Researcher: The nanobody covers a patch of strands and loops on a head closure knob, a protein of the phage head-to-tail connector. What is that surface like? Both chains are numbered sequentially from their first residue, so these are not antibody-scheme numbers.
Target: MRYDTLISFVKFRRGDYNAETGNYEKASPEKTVTHASVMNAGQETMRLLYGEIRQGALIVQIQGHFEQPFDRIEIAGKPYAVDQRRRLRTKETFIVSEVQ
Starting nanobody, our first template: QVQLVESGGGSVQAGGSLRLSCAASGSRFRLHTRGWFRQAPGKEREGVAALNTFGDKTYYANSVKGRFTVSLDNAKNTVYLQMNSLKPEDTALYYCAAAYGSLGDALQPYKYDYWGQGTQVTVSA

Predicted starting complex, target first:
């Protein structure tokens, strides 16, 4: 079973305007849950993308394509930034790193 | 600690040009989303231009398309905003911002975690 991990595509939403900062607050995000294959990124991938070997980098693959805008991928309650995205004919892969 | 330092602001006459720079340092990972924002007194901070280094996407506010160009020098970890054909309404405090990874809409300031102190641009008639 290769696609046995639940992940969420997370889309940030705009909240209330804060006149003190001149910026909007974040509202509760919109999440779309799907099944994915999740594995650790290999050393060669980490060197090419990050310039070093780092713990916490993952390769995420879904069947088909995710067509909606999104800002993060959430895995096991933790947010990941998308550092690379490849759209294949019948699949889509993301190389992701955990944000602090 | 991530630090973003803007430079290149100043005063120019309408029709003039300025080039803003934003050097980034202290990040643990590559900052793939970089943006320029501006804020005039009493107004909301607004997106001006942004880029995502993966996927080669750039974003521009309609009010600056054709006049402003955002670019990145990876070796210097520095993003630039070339501003041509400046107008008095471009007068504002200009901020650079950065985030890890890709963002779905990079002109939205609430999505960015790291900000510079700002550099003033003043365009006189």
């Amino acid at each position: 079973m290769r696609y046995d991990t639940l992940i969420s595509f997370v889309k940030f939403r705009r909240g209330d305007y804060n006149a003190e900062t001149g910026n909007y607050e974040k509202a509760s995000p919109e999440k779309t849950v799907t099944h994915a294959s999740v594995m650790n990124a290999g050393q060669e991938t980490m060197r090419l993308l990050y310039g070093e070997i780092r713990q916490g980098a993952l390769i995420v693959q879904i069947q088909g394509h995710f067509e909606q805008p999104f800002d993060r991928i959430e895995i096991a309650g933790k947010p990941y930034a998308v550092d690379q995205r490849r759209r294949l004919r019948t699949k889509e892969t993301f190389i992701v790193s955990e944000v602090q | 600690q991530v630090q973003l330092v803007e430079s290149g602001g100043g005063s120019v006459q309408a029709g003039g040009s300025l080039r803003l720079s934003c050097a980034a340092s202290g990040s643990r990972f590559r900052l793939h989303t970089r943006g320029w924002f501006r804020q005039a007194p009493g107004k909301e901070r607004e997106g001006v231009a942004a880029l995502n280094t993966f996927g080669d996407k750039t974003y521009y506010a309609n009010s600056v398309k054709g006049r402003f160009t955002v670019s990145l020098d990876n070796a210097k970890n520095t993003v630039y905003l070339q501003m041509n054909s400046l107008k008095p309404e471009d007068t504002a405090l200009y901020y650079c911002a950065a985030a890890y990874g890709s963002l779905g809409d990079a002109l939205q300031p609430y999505k960015y975690d790291y900000w510079g102190q700002g550099t003033q641009v003043t365009v006189s008639a």

Modeller: It is polar and strongly charged, with a few aromatics. The target's R13, R14, K26, R54 and R72 are basic, D71 and D83 are acidic, and F12 and Y24 offer rings. CDR3 does most of the work: Y110 packs on F12, R13, R14 and Y24, K111 pairs with D71, and the loop's backbone hydrogen-bonds to F70, D71, R72 and V82. CDR1 and CDR2 touch the edge around R54, D83 and Q84, while framework E44 meets Y17 and Y24. The poses are modelled, and every verdict on binding is likewise computed, from how a structure prediction model rates the interface; nothing here is measured.

Researcher: Trial 1 makes two CDR3 edits, P109T+Y110Q. How do they fare?

Modeller: The pair scores far below the template, which stays as it was. The template's Y110 lies across the target's F12, R13, R14 and Y24, while P109 only grazes N23. With both edits, the prediction settles on no dependable pose. Glutamine has no aromatic ring to lay on that patch, which may be the larger loss, though P109T could contribute.

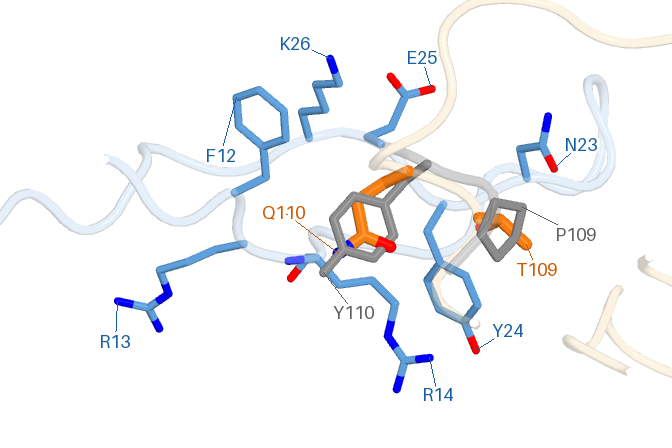
Y110Q and P109T beside the target's F12, R13, R14, N23 and Y24, with old side chains in gray, new ones in orange and the target in blue. Each close-up shows one of several predicted models, with close polar atoms joined by dashes; only those that persist from model to model count as bonds in the text.

Researcher: Trial 2 keeps Y110Q but pairs it with G101H, also in CDR3.

Modeller: Again far below the template. G101 makes only light contact with the target's A81, V82 and D83, and Y110 holds the aromatic patch described above. The complex can't be placed with confidence, so no new contacts can be read. The result fits a need for the ring at 110, but histidine also puts bulk where glycine had none.

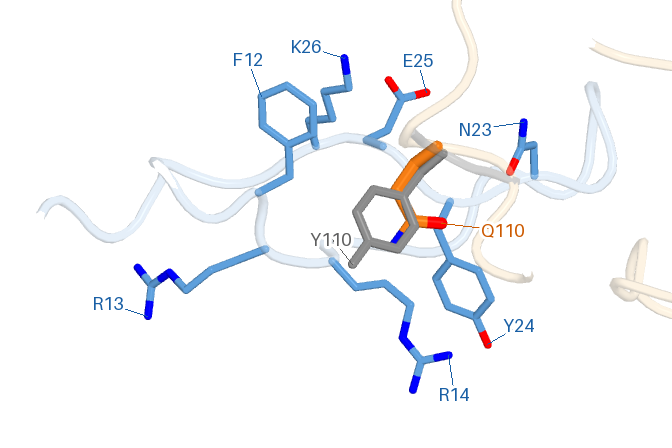
Y110Q laid onto the template's pose, near the target's F12, R13, R14 and Y24.

Researcher: Trial 3 is S102N+Y110A. What does shrinking the tyrosine to alanine do?

Modeller: It lands far below, and the template is unchanged. S102 pairs backbone to backbone with the target's V82, and Y110 packs on F12, R13, R14 and Y24. No trustworthy pose emerges with the edits. Alanine is too small to cover what tyrosine covers, a likely part of the loss, though S102N is not tested alone.

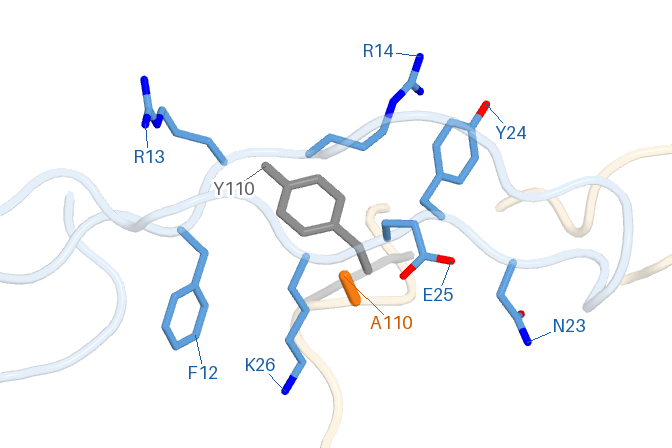
Y110A near the target's F12, R13, R14 and Y24.

Researcher: Trial 4 moves partly to CDR1: F29Y+K111Q.

Modeller: This one also scores far below. In the template, F29 packs on the target's Y50 and R54, while K111 in CDR3 packs on F12 and D71 and forms a salt bridge with D71. The edited complex has no reliable pose. Glutamine is uncharged and can't replace that salt bridge, which may matter more than the hydroxyl added at 29.

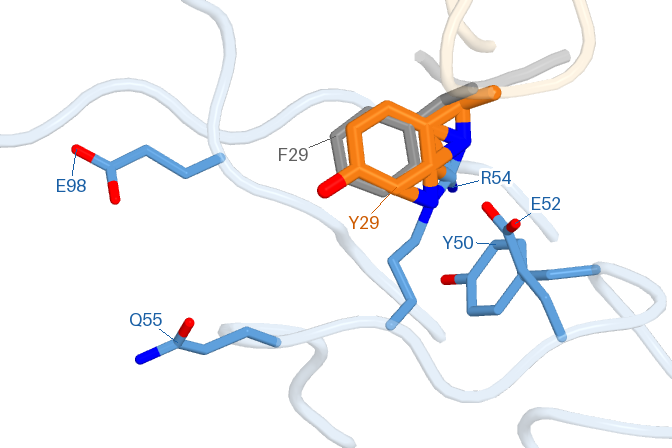
F29Y near the target's Y50, E52 and R54.

Researcher: Trial 5 trims two CDR3 side chains, Y100A+D105S.

Modeller: It scores below the template, though not by the wide margin of the earlier trials. A100 keeps the backbone hydrogen bond to the target's R72 that Y100 made. D105 only brushes D71, and S105 has no steady contact at all. So little changes at the interface that the contacts don't explain the drop.

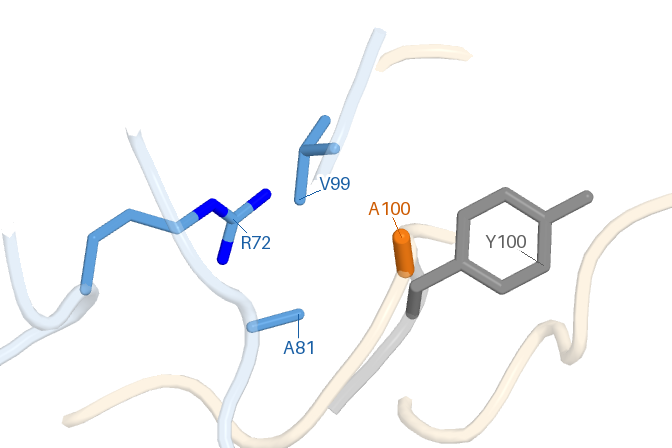
Y100A near the target's R72, A81 and V99.

Researcher: Trial 6 is G104R+D105G, so the glycine moves along by one and an arginine comes in.

Modeller: The score falls far below. G104 lies close against the target, its backbone hydrogen-bonding to F70 and D71, and D105 beside it makes only slight contact with D71. The prediction finds no firm pose for the variant. Arginine's bulk may not fit where glycine sat, but the D105G edit can't be separated from it.

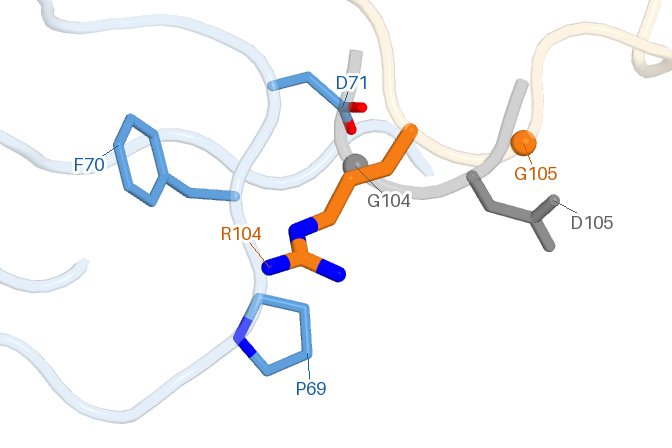
G104R and D105G near the target's P69, F70 and D71.

Researcher: Trial 7 tries S102P+L103Y in the same loop.

Modeller: Far below the template once more, this time with a pose to read. Y103 still packs on the target's D71, as L103 did, and the binder's Y100 newly packs on V99. But P102 merely skims V82, with the backbone pairing gone, and G104 loses its hydrogen bonds to F70 and D71. The lost backbone bonds probably outweigh the added aromatic contact.

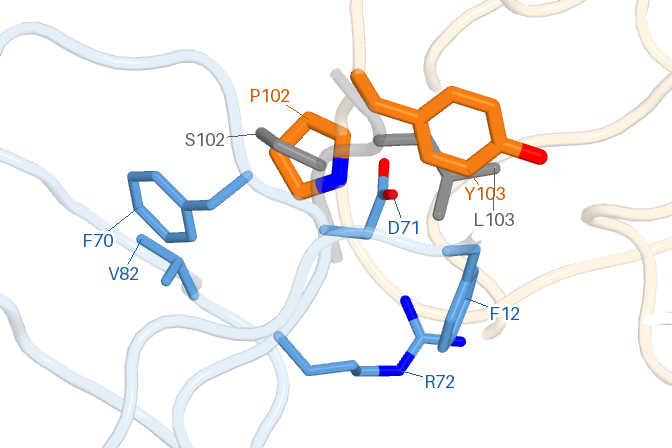
S102P and L103Y near the target's F12, F70, D71 and V82.

Researcher: Trial 8 is L103I+Y110E. Might an acid at 110 suit the target's arginines?

Modeller: The pair scores far below. The template's L103 packs on the target's D71, and Y110 on F12, R13, R14 and Y24. Nothing dependable can be read from the new pose. A negative charge near R13 and R14 looks reasonable on paper, yet glutamate gives up the ring, and that may be the greater cost.

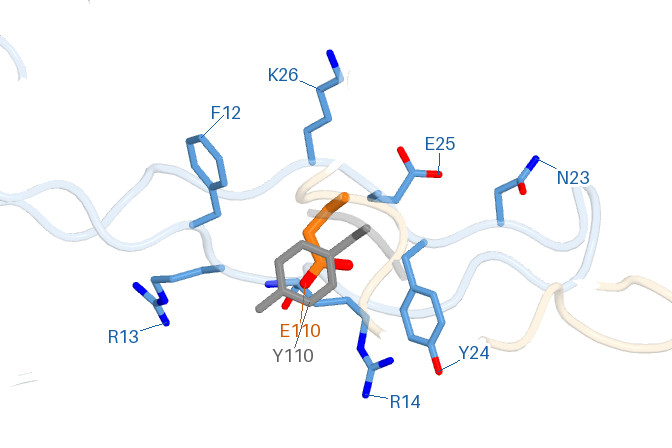
Y110E near the target's F12, R13, R14 and Y24.

Researcher: Trial 9 combines R28N in CDR1 with G101P in CDR3.

Modeller: It comes out far below. R28 makes a backbone hydrogen bond to the target's R54, with its own positive charge close to that arginine, and G101 lightly touches A81, V82 and D83. The model commits to no pose for the variant. Proline is far stiffer than glycine and may distort the loop, though R28N could share the blame.

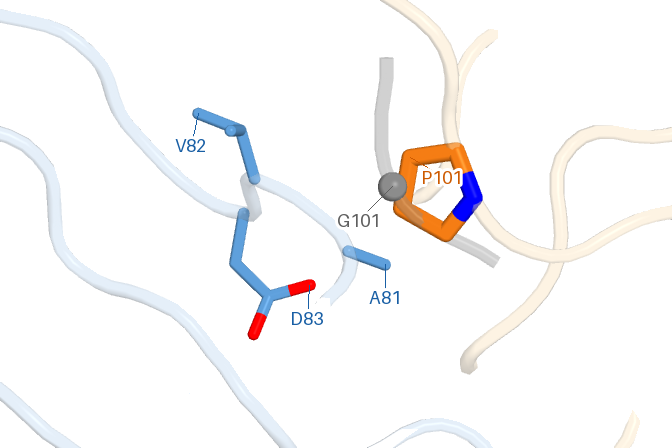
G101P near the target's A81, V82 and D83.

Researcher: Trial 10 is R28D+L103W. Aspartate would face the target's R54 with the opposite charge.

Modeller: And it does form that salt bridge, but the design still scores far below the template. W103 keeps packing on D71, and the binder's R30 gains contact with Y50. Against that, F29 leaves R54, S102 loses its backbone pairing with V82, and G104 loses the one with F70. One new salt bridge apparently doesn't repay those losses; which edit causes them is unclear.

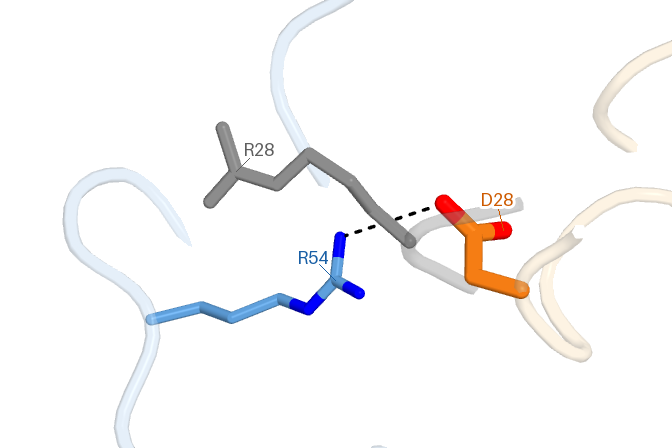
R28D beside the target's R54, with the old binder laid onto the new pose.

Researcher: Trial 11 is L103N+Y110F, which keeps a ring at 110.

Modeller: This too ranks far below. F110 still packs on the target's F12, R13, R14 and Y24, and its backbone adds a hydrogen bond to N23. F54 and Y100 also gain packing, on Y50 and V99. N103, however, has only slight contact with F70 and D71, and G104 drops its bond to D71. Small, polar asparagine may be a poor stand-in for leucine, though the tyrosine's missing hydroxyl could matter too.

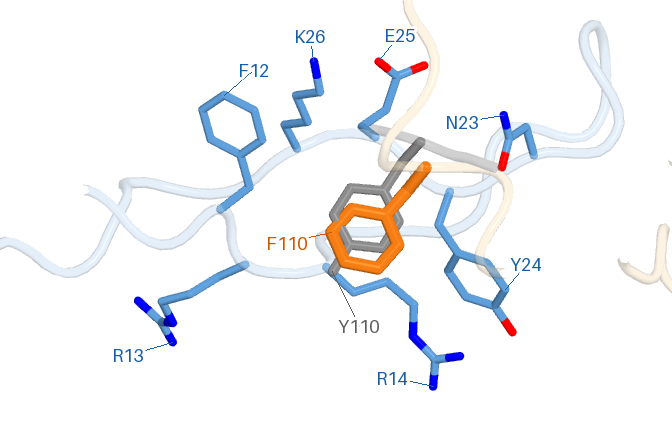
Y110F near the target's F12, R13, R14, N23 and Y24.

Researcher: Trial 12 is S102T+L103F, two fairly mild swaps.

Modeller: Mild or not, they score far below. S102 offers backbone pairing to the target's V82, and L103 packs on D71. The edited complex yields no pose firm enough to interpret, so the contacts can't say why. Neither position seems tolerant, but the two edits aren't separated.

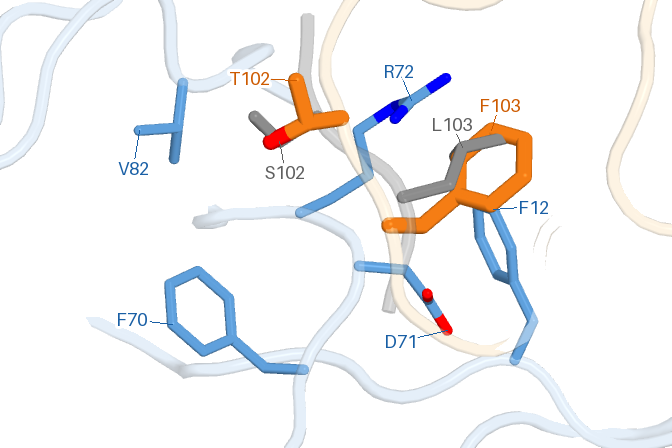
S102T and L103F near the target's F12, F70, D71 and V82.

Researcher: Trial 13 is Y100R+G104A. The target already has many positive charges here.

Modeller: The pair scores above the template and becomes the new one, so both edits carry forward. R100 keeps the backbone bond to the target's R72, and its side chain adds hydrogen bonds to S97 and to the backbone of E98, despite sitting near the like-charged R54. A104 keeps the backbone bonds to F70 and D71 and now packs on P69 and F70. A long polar side chain and a small nonpolar one both seem to add contact, with the credit shared.

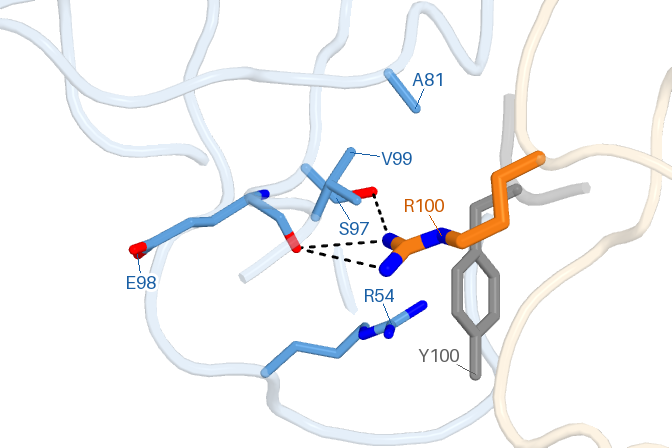
Y100R near the target's R54, S97, E98 and V99.

Researcher: Trial 14 puts R28L+P109A on that new template.

Modeller: The result is far below, so the template holds. Here R28 only skims the target's E52 and R54, and L28 touches nothing steadily. P109 packs on N23 and bonds to it through its backbone; A109 barely reaches it. F29 and R30 pick up packing on Y50, and R30 on D83 as well, but R100 loses S97 and E98, and Y110 loses Y24. The lost polar contacts probably cost more than the new packing returns.

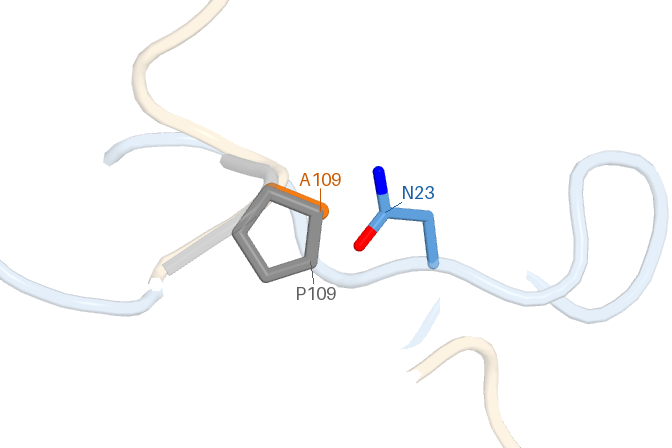
P109A near the target's N23.

Researcher: Trial 15 returns to two CDR3 positions with L103Y+K111M.

Modeller: It scores far below. In the template, L103 packs on the target's D71, and K111 packs on F12 and D71 and pairs with the acid's charge. The prediction can't fix a pose for the variant. Methionine is long enough to resemble lysine but has no charge to offer D71, a plausible reason, with L103Y a possible contributor.

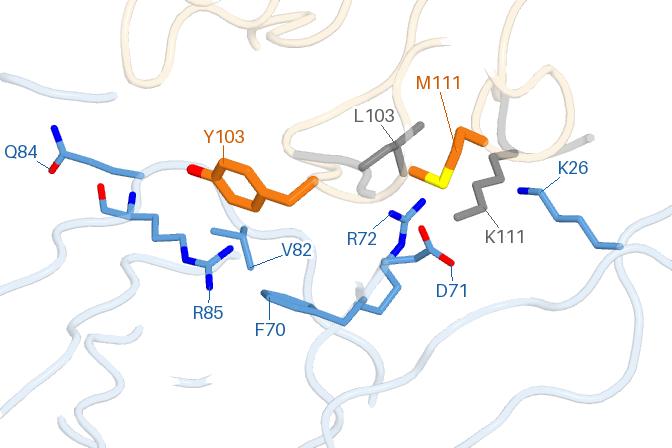
L103Y and K111M near the target's K26, F70, D71 and R72.

Researcher: Trial 16 is F54I+P109S, one edit in CDR2 and one in CDR3.

Modeller: This scores above the template, and both edits are kept. I54 still packs on the target's D83 but gives up Q84, which F54 also touched. S109 retains the backbone bond to N23 and adds a side-chain hydrogen bond to the same residue. Serine's polar side chain seems to suit asparagine better than proline's packing, though F54I may also help.

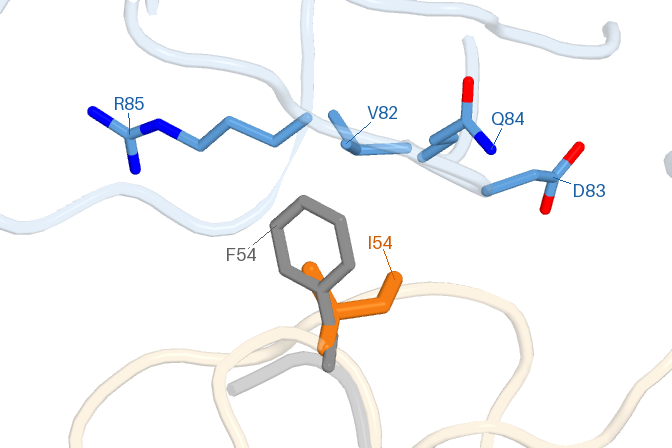
F54I near the target's V82, D83 and Q84.

Researcher: Trial 17 tests phenylalanine at 110 again, as R28F+Y110F.

Modeller: Far below the template again. Y110 now packs on the target's F12, R13, R14 and Y24 and also hydrogen-bonds to the backbone of R14 and, through its own backbone, to K26. F110 keeps only the packing on F12, R13 and R14. F28 loses the backbone bond to R54, and S109 its backbone bond to N23. Without a hydroxyl, phenylalanine can't make the side-chain bond, which may be part of the cost.

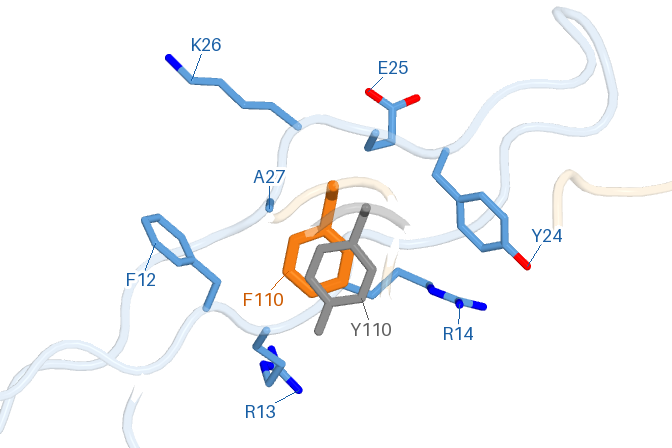
Y110F near the target's F12, R13, R14, Y24 and K26.

Researcher: Trial 18 removes two charges from the end of CDR3, K111V+D113L.

Modeller: The score drops far below. K111's salt bridge with the target's D71 goes, leaving V111 packed on F12 alone. D113's salt bridge with R72 goes as well, and L113 only grazes K26 and R72. D105 gains a salt bridge with K11, and R45 and A104 gain packing, but S102, S109 and Y110 each lose a backbone bond. Nonpolar side chains can't answer the charges there, a likely reason for the fall.

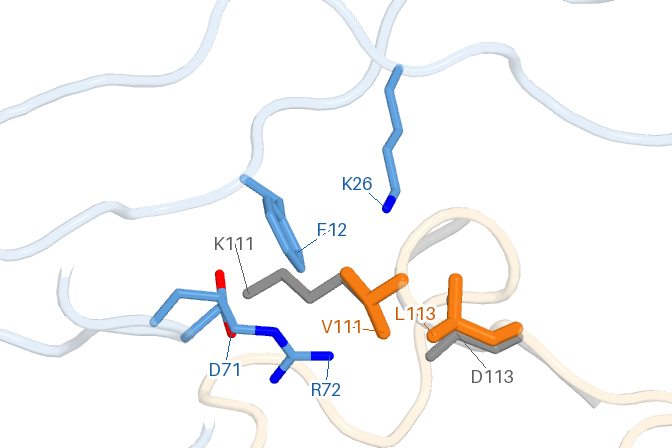
K111V and D113L near the target's F12, K26, D71 and R72.

Researcher: Trial 19 is G55D+D105E, an acid added in CDR2 and another lengthened in CDR3.

Modeller: It scores above the template and replaces it, with both edits kept. E105 forms a salt bridge with the target's K11, which D105 barely met. D55 touches nothing steadily, as G55 did before it. I54 regains packing on Q84, while S109 loses its backbone bond to N23. The longer acid probably reaches the lysine better, but any effect of G55D can't be ruled out.

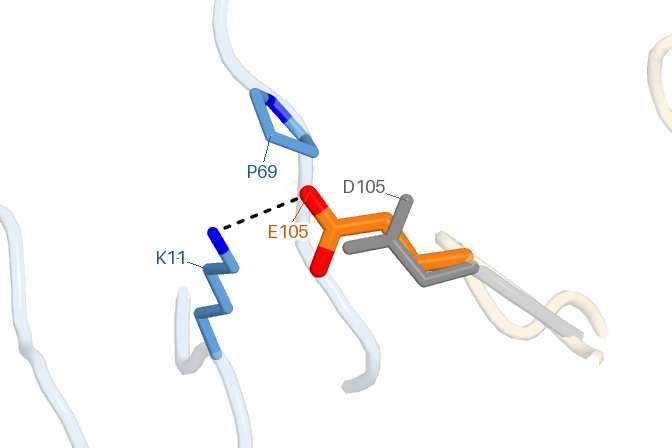
D105E near the target's K11 and P69.

Researcher: With the trials done, which design is best?

Modeller: The template from trial 19, which carries F54I, G55D, Y100R, G104A, D105E and P109S. It scores far above the starting design, with a confident predicted interface. Whether it really binds is unknown.
Best design: QVQLVESGGGSVQAGGSLRLSCAASGSRFRLHTRGWFRQAPGKEREGVAALNTIDDKTYYANSVKGRFTVSLDNAKNTVYLQMNSLKPEDTALYYCAAARGSLAEALQSYKYDYWGQGTQVTVSA

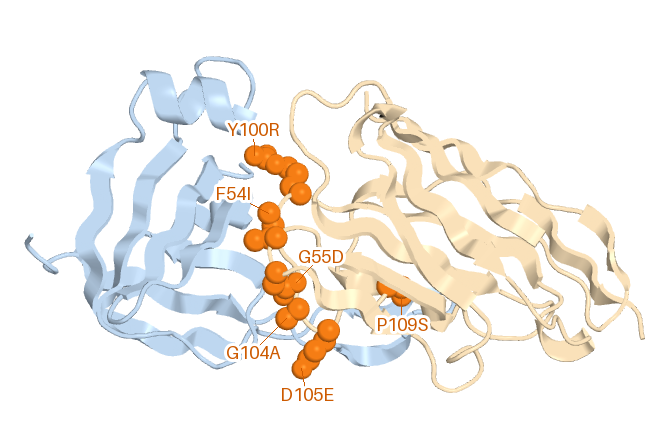
The whole complex, target in pale blue and nanobody in pale orange, with the side chains that differ from the start as orange spheres.

Researcher: So what does this target want from a binder?

Modeller: The predictions favor a CDR3 that keeps its backbone bonds and matches the target's charges. Tyrosine at 110 is the clearest anchor, covering F12, R13, R14 and Y24; glutamine, alanine, glutamate and phenylalanine all score far below, though always with a second edit. Lysine at 111 answers D71, and none of its uncharged replacements holds up.

S102 and L103 are best left alone, since every design that changes either scores far below. At 104 the predictions favor something small: alanine does well, arginine doesn't. Arginine suits 100, near S97 and E98, glutamate suits 105, facing K11, and serine suits 109, beside N23, though each arrives with a partner edit that may share the credit.

R28 is worth keeping too, as even an aspartate that pairs with R54 doesn't rescue its design. Above all, avoid bulk or stiffness at 101, and don't trade CDR3's charged or backbone contacts for a little extra packing elsewhere.